Antibody substitutions against a bacterial GIY-YIG domain-containing protein

The target is a bacterial GIY-YIG domain-containing protein.

Target sequence: MHYLYIIYSTRLDRYYIGACKDILQRLRRHNSQHRGFTGKADDWHLVYHEAITSKTAAMAREREIKSWKSRRMVENLIAGT

Starting antibody Fv, with heavy (H:) and light (L:) chains each numbered sequentially: VH: EVQLVQSGAEVKKPGASVKVSCKASGYTFTDYGIHWVRQAPGQGLEWIGGIIFFIGKTIYRRKFQGRVTMTADTSTSTVYMELSSLRSEDTAVYYCARDYNTKFDYWGQGTLVTVSS VL: DVQVTQSPSSLSASVGDRVTITCRSSQSSNDELAQQLASWYLHKPGKAPQLLIYELSTRASGVPDRFSGSGSGTDFTLTISSLQPEDFATYYCMQGYNMRYTFGQGTKVEIK

Co-folded model of the target and the binder:
């Protein structure tokens, strides 16, 4: 099972969109000190996910959502509107 | 110390509306969601909906869509839940609860709403 | 809407008994993360509910070791290893999914 996920940092007021097999393990990595976009904060938490059976489909979903380049569209997805 | 303090008990007639308040303190108000949960006599807990401040949206259980409105006043750190077209089955204790990361860690003391003719 | 079925609806037990309460979510077995976000609450008459377990198996702060949570398939379970006098209450599971929540119908644990 793969997942499309969206996490949010209150400190940064930012969303991050990703795909993985183990969201909780990945979330711990996001909240640890590391290189990359999410390493700027340690308060990331899960706000949305979709379970997807194929890795290719999960990555395609991630790319689709990122392609919107729209915070409002991301927020509408999270709220189910 | 995190606290959620709710308004007092209400007695209403069928067809009226009720507005319950929940004042939050001891944390940064807009960092967390506030949700409403009720318990009717002899029944279990029932989630009604919530305000998610960081997305600027409310989310309601489908059953309550169209009868419930949740609003907030950030200047007073207070959330309101208004339930309209009241029926006798809406008699319940109504709780507000703070949501962080899919858990309700702090709860208000509860507000009894009685709907009787 | 996600449906959650909790069993039993009530049970009678003595101090020191092992108690097990089970919930099943209509959220598919293909979404193990949804199950892993399950939580458990204790509720006594005249008091607000109290968080016991979150993220399936993590005890909330101040919750004694006798409370544990686990999951298998679509089921998730609260176990009280040795029931104490203060544990006679009604217990609720909750399934969270994308900021929507469903409680089980509750299990009343009574003194035998």

All structures and effects on binding described here are computed predictions, and none has been tested experimentally.

The starting antibody is the first parent. In the event of the substitution L:L37->I, affinity for the target will probably decrease. This CDR-L1 leucine only grazes target L24 and L46, and isoleucine keeps no steady contact. The two side chains are equal in size, so the likely issue is shape: isoleucine branches closer to the backbone. The parent keeps its leucine.

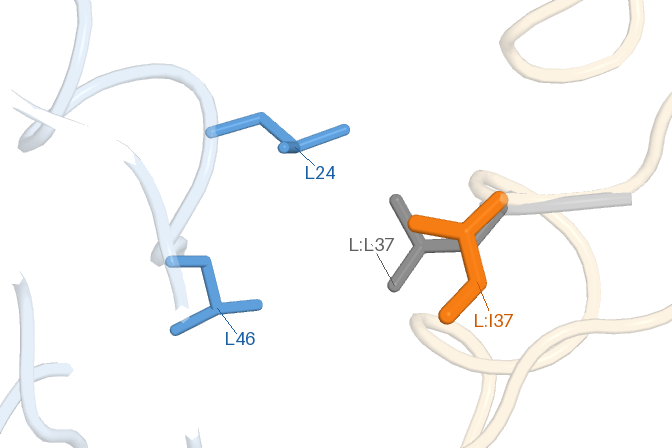
L:L37->I, with the old side chain in gray, the new one in orange and target L24 and L46 in blue. The close-ups each come from a single predicted structure, whose polar contacts are dashed; the description keeps to bonds found in a majority of the models.

As for L:L33->S, predicted binding suffers. The CDR-L1 leucine rests on a largely hydrophobic patch formed by target Y3, I23, L24, L46 and H49. Serine hydrogen-bonds to H49 and, through the backbone, to Y3, but packs only against Y3. Contacts also appear elsewhere, including a salt bridge from L:E55 to target R28. These gains apparently cannot replace the lost nonpolar packing, and the design is dropped.

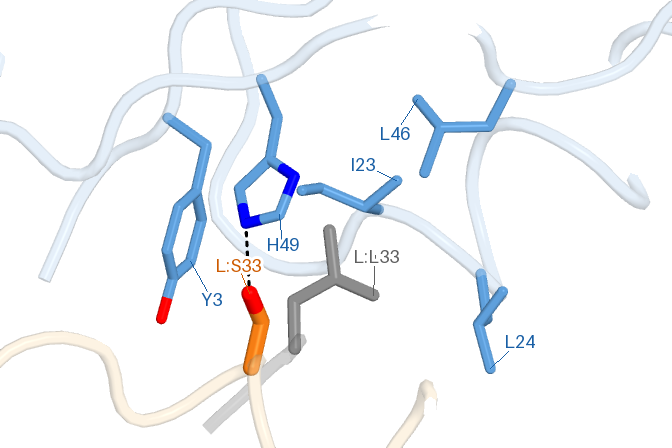
L:L33->S beside target Y3, I23, L24, L46 and H49.

Carrying H:Y100->K, L:L33->P and L:N98->M, the binder forms a modeled interaction far weaker than the parent's. In the parent, H:Y100 brushes target D43 and H45, L:L33 covers the hydrophobic patch, and L:N98 in CDR-L3 lies against target Y48 while hydrogen-bonding to H49. The new design cannot be placed reliably on the target, so its contacts are unknown and no single substitution can be blamed. None is kept.

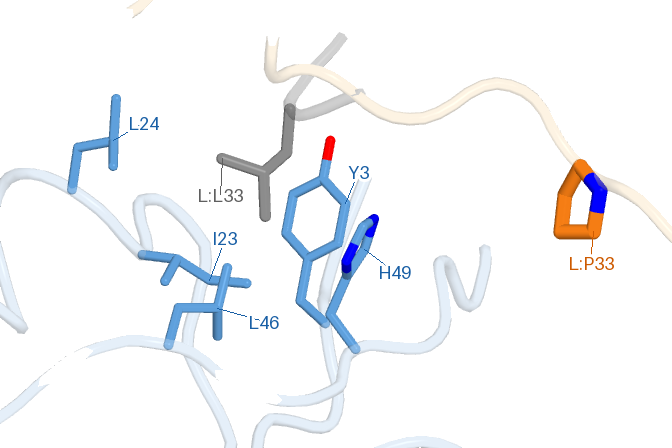
L:L33->P, with the variant laid onto the parent's pose, beside target Y3, I23, L24, L46 and H49.

Swapped into the parent, H:Y100->N, L:Y97->H and L:N98->H are expected to impair binding. H:N100 loses the tyrosine's faint contacts, and L:H97 only skims target H49, where tyrosine had packed. L:H98 still touches target Y48 and bonds to the backbone of H49, but no longer to its side chain. Contacts thin at every changed position, so any of them could contribute. The parent stands.

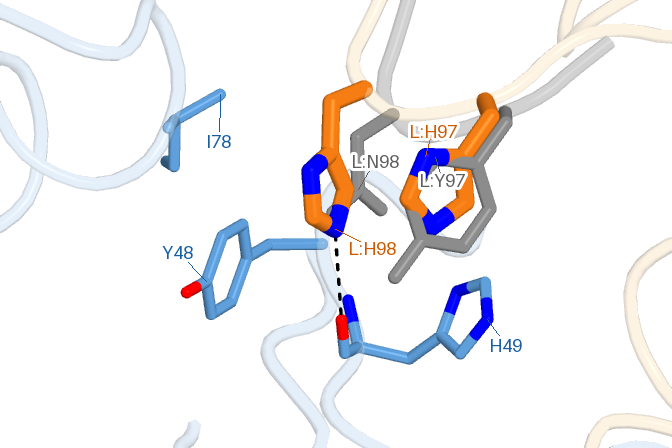
L:N98->H and L:Y97->H near target Y48, H49 and I78.

With H:F54->A, L:A34->V and L:R100->E, computed binding comes out far weaker than for the parent. H:F54 in CDR-H2 sits against target Y8, Y15 and V47, whereas L:A34 and L:R100 only lightly touch target H49 and A79, respectively. No dependable pose emerges for this design, which is discarded. Removing the aromatic ring is a plausible cause, though the bulkier valine or the charge reversal could also matter.

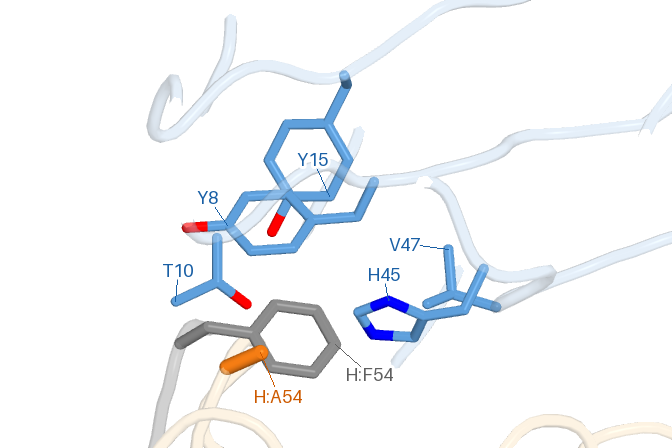
H:F54->A beside target Y8, T10, Y15, H45 and V47.

If L:L37->T and L:N98->W are made together, affinity will probably fall sharply. Again the modeled complex is too uncertain to read. Tryptophan may be too bulky to reproduce the asparagine's hydrogen bonds to target H49, and threonine, near target L24 and L46, branches close to the backbone as isoleucine does. The two effects cannot be separated, and the parent is unchanged.

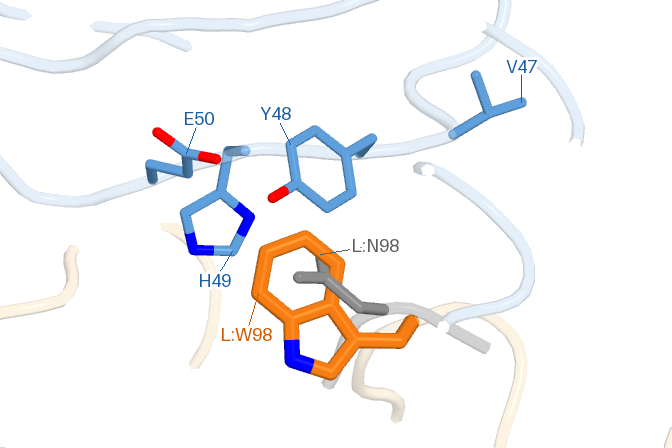
L:N98->W beside target V47, Y48, H49 and E50.

In the case of L:E32->P, predicted binding improves. The CDR-L1 glutamate offers only a backbone hydrogen bond to target Y3. Proline instead packs against target M1, a contact that L:N30 gives up, while L:D31 gains a hydrogen bond to Y3. Because proline restricts backbone motion, it may hold the loop in a shape that suits this surface. This design becomes the parent.

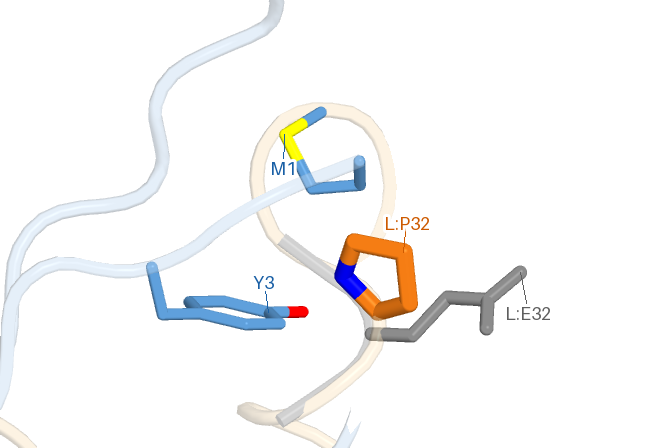
L:E32->P next to target M1 and Y3.

Carrying L:N98->M, the binder is predicted to hold the target more weakly than the new parent does. Methionine touches target H49 but loses the asparagine's hydrogen bonds to it and the packing against Y48. The pose also shifts: H:I55 leaves target E75 and I78 and meets V47, and H:D31 leaves target T10. This suggests that the small amide helps position the whole antibody. Asparagine stays.

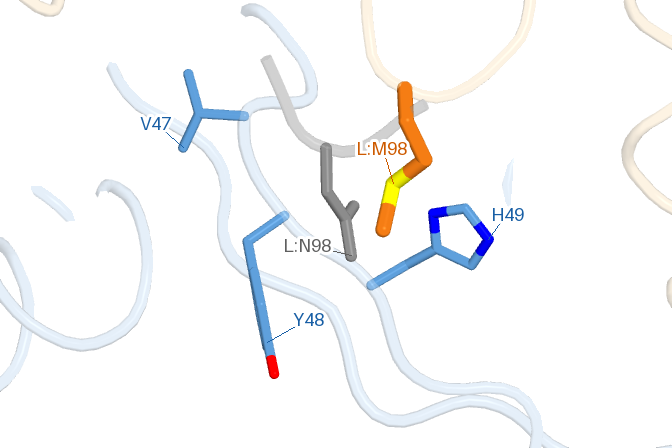
L:N98->M beside target V47, Y48 and H49.

Introduced into the parent, H:I55->L and L:Y97->L boost modeled binding. In CDR-H2, isoleucine contacts target Y15, E75, I78 and A79, while leucine retains just E75 and I78, both in a helix. L:L97 still packs against target H49, without the tyrosine's hydrogen bond. Elsewhere, L:L37 gains packing on target L24 and L:L33 loses target I23. These contacts do not readily explain the gain. Both substitutions pass into the new parent.

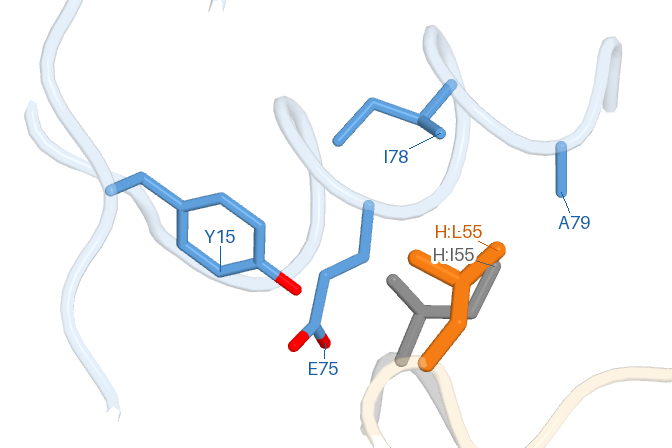
H:I55->L beside target Y15, E75, I78 and A79.

With H:T58->A, L:N30->P and L:L33->I, predicted binding comes out much weaker than for the parent. H:58 has no steady target contact before or after, and L:P30 loses only glancing ones. L:I33 remains on the hydrophobic patch but gives up both packing and a backbone hydrogen bond with target Y3. Other contacts vanish too, including H:N101 with target H45. Losing Y3 may matter, but so may the new proline's effect on the loop. The design is set aside.

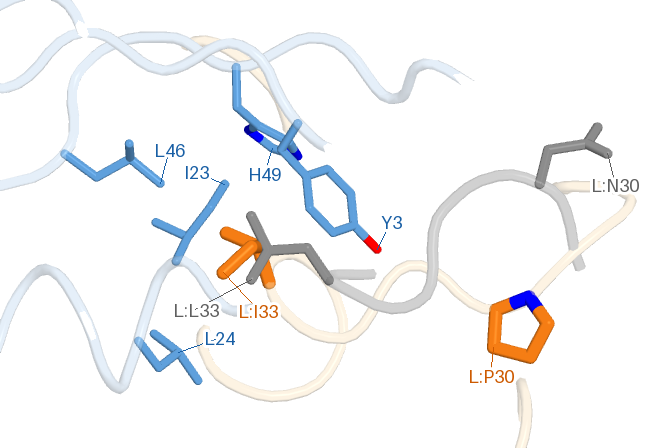
L:L33->I and L:N30->P with target Y3, I23, L24, L46 and H49.

Carrying H:F54->W, L:L33->F and L:M99->L, the binder forms a computed interaction stronger than the parent's. H:W54 lays a larger ring system on the same target Y8, Y15 and V47. L:F33 keeps the backbone hydrogen bond to target Y3 and extends the parent's packing to I23 and L46. L:L99 holds target I78 but releases V47. Among other changes, L:R100 bonds to the backbone of target A79, and L:N98 loses its bond to the side chain of target H49. Larger aromatics may cover both patches more fully, though no substitution is isolated. This design is now the parent.

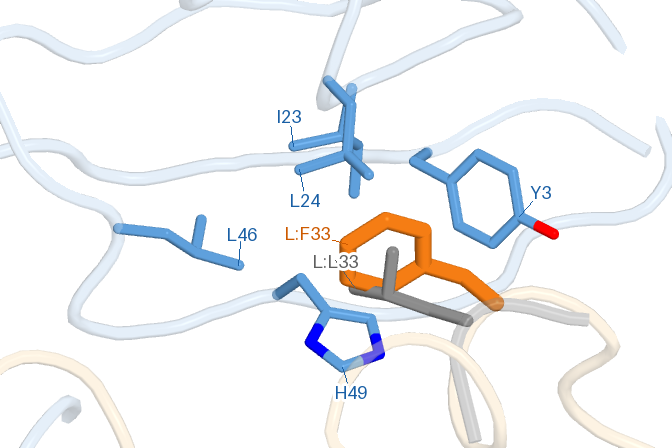
L:L33->F beside target Y3, I23, L24, L46 and H49.

In the event of L:P32->N, affinity will probably drop steeply. Asparagine loses the proline's packing against target M1 and scarcely reaches Y3, while neighboring L:D31 stops packing against target H49. Proline is thus favored over both glutamate and asparagine, which fits a role for its rigid, nonpolar ring in shaping CDR-L1. It is retained.

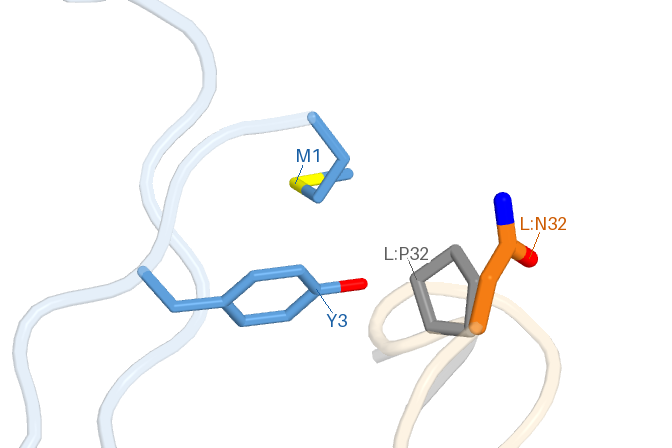
L:P32->N next to target M1 and Y3.

As for H:W54->F, H:T102->Q and L:Q36->L together, modeled binding suffers greatly. H:F54 keeps the tryptophan's partners and adds a backbone hydrogen bond to target Y15. H:Q102 bonds to the backbone of target L46, where threonine had no steady contact, and L:L36 spreads from target L24 onto L27 and L46. However, L:D31 loses packing on target H49 and A51, and H:K57 on target E75. This mix of gains and losses does not account for so large a decline. The parent is kept.

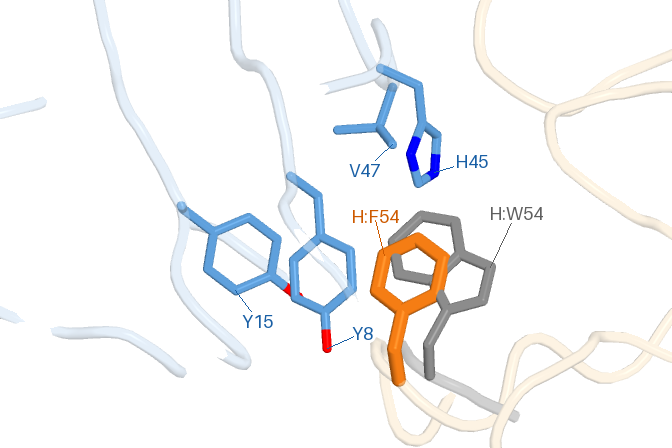
H:W54->F beside target Y8, Y15, H45 and V47.

Swapped into the parent, H:W54->F, L:Q35->L and L:Q36->L are predicted to weaken binding. H:F54 again meets target Y8, Y15 and V47, with an added backbone bond to Y15. L:35 makes no steady contact as either residue, and L:36 touches target L24 as both. The contacts offer no clear explanation. This design shares H:W54->F and L:Q36->L with the previous one, so either may be costly. It is not carried forward.

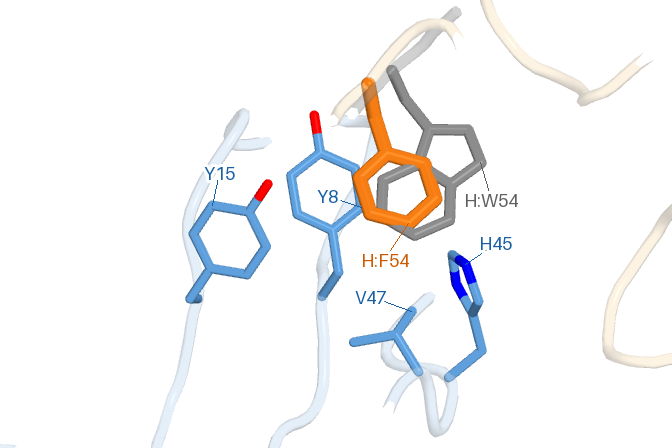
H:W54->F with target Y8, Y15, H45 and V47.

With H:W54->F and H:Y100->D, computed binding comes out far weaker than for the parent. The pose shifts, leaving H:F54 without the tryptophan's contacts to target Y8, Y15 and V47, and H:D31 without target T10. H:D100 has no steady contact either. Since phenylalanine occupies its patch in other designs, the aspartate may contribute, perhaps by placing negative charge near target D43, which the tyrosine grazes. Neither substitution is adopted.

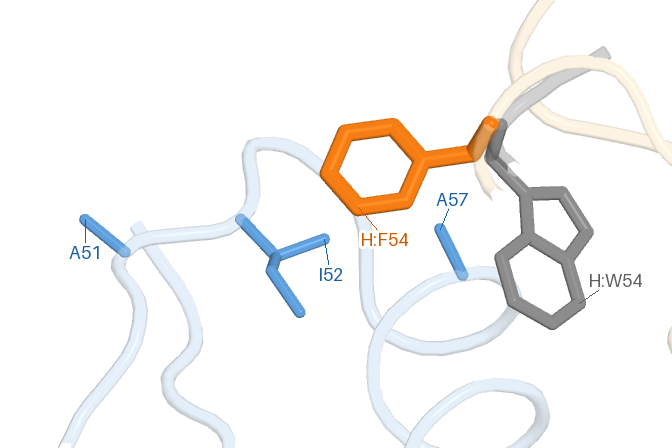
H:W54->F, with the old binder laid onto the new pose, near target A51, I52 and A57.

If H:L55->F and L:L37->F are combined, affinity will probably decrease greatly. H:F55 touches target E75, I78 and A79 just as leucine does, and L:F37 turns light contact with target L46 and H49 into packing. Yet H:K57 loses its hydrogen bond to target N76 and its contact with A79, and H:D31 leaves target T10. The larger rings may push other parts of the interface apart. The parent keeps both leucines.

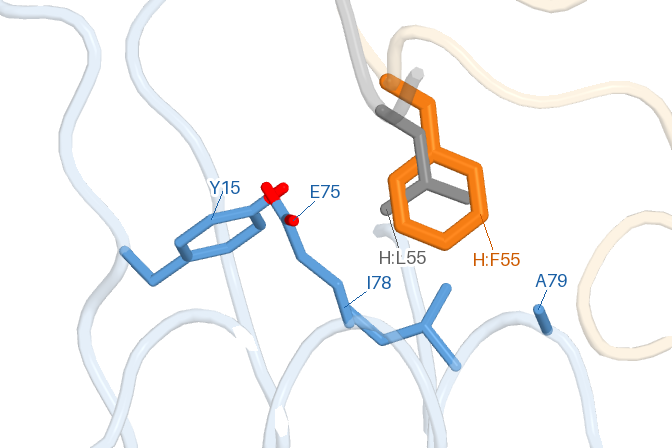
H:L55->F beside target Y15, E75, I78 and A79.

The best design overall carries H:F54->W, H:I55->L, L:E32->P, L:L33->F, L:Y97->L and L:M99->L. It is predicted to bind far better than the starting antibody, and its interface is modeled with confidence.

Final sequence: VH: EVQLVQSGAEVKKPGASVKVSCKASGYTFTDYGIHWVRQAPGQGLEWIGGIIFWLGKTIYRRKFQGRVTMTADTSTSTVYMELSSLRSEDTAVYYCARDYNTKFDYWGQGTLVTVSS VL: DVQVTQSPSSLSASVGDRVTITCRSSQSSNDPFAQQLASWYLHKPGKAPQLLIYELSTRASGVPDRFSGSGSGTDFTLTISSLQPEDFATYYCMQGLNLRYTFGQGTKVEIK

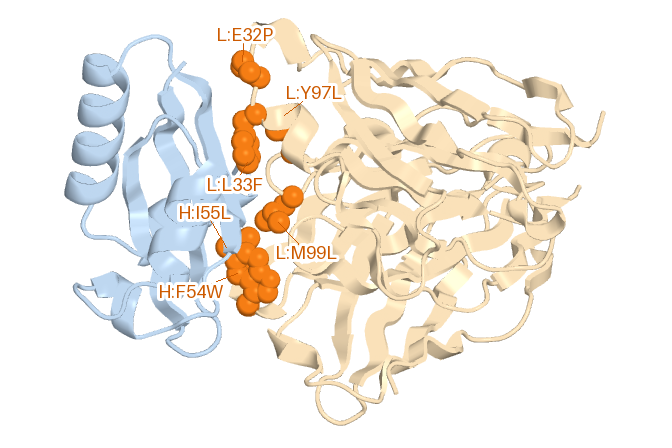
The whole final complex, with the target in pale blue, the binder in pale orange and side chains that differ from the start as orange spheres.

Against this target, the predictions favor aromatic side chains on two largely hydrophobic patches: tryptophan at H:54 on target Y8, Y15 and V47, and phenylalanine at L:33 on target Y3, I23, L24, L46 and H49. Leucines at H:55 and L:99 meet the helix around target I78. All of these arrive in combinations, so their individual shares are uncertain. Single substitutions more directly support proline at L:32, against target M1, and asparagine at L:98, bonded to the backbone of target H49. The favored interface also includes hydrogen bonds from L:D31 to target H49, H:K57 to target N76 and L:R100 to the backbone of target A79.

The predictions disfavor serine at L:33, isoleucine at L:37, asparagine at L:32 and methionine at L:98. They also disfavor the combinations tried that shrink H:54, replace H:Y100, put proline or isoleucine at L:33, or place phenylalanine at both H:55 and L:37. Added contacts alone do not ensure stronger predicted binding, so each gain should be weighed against what the rest of the interface loses.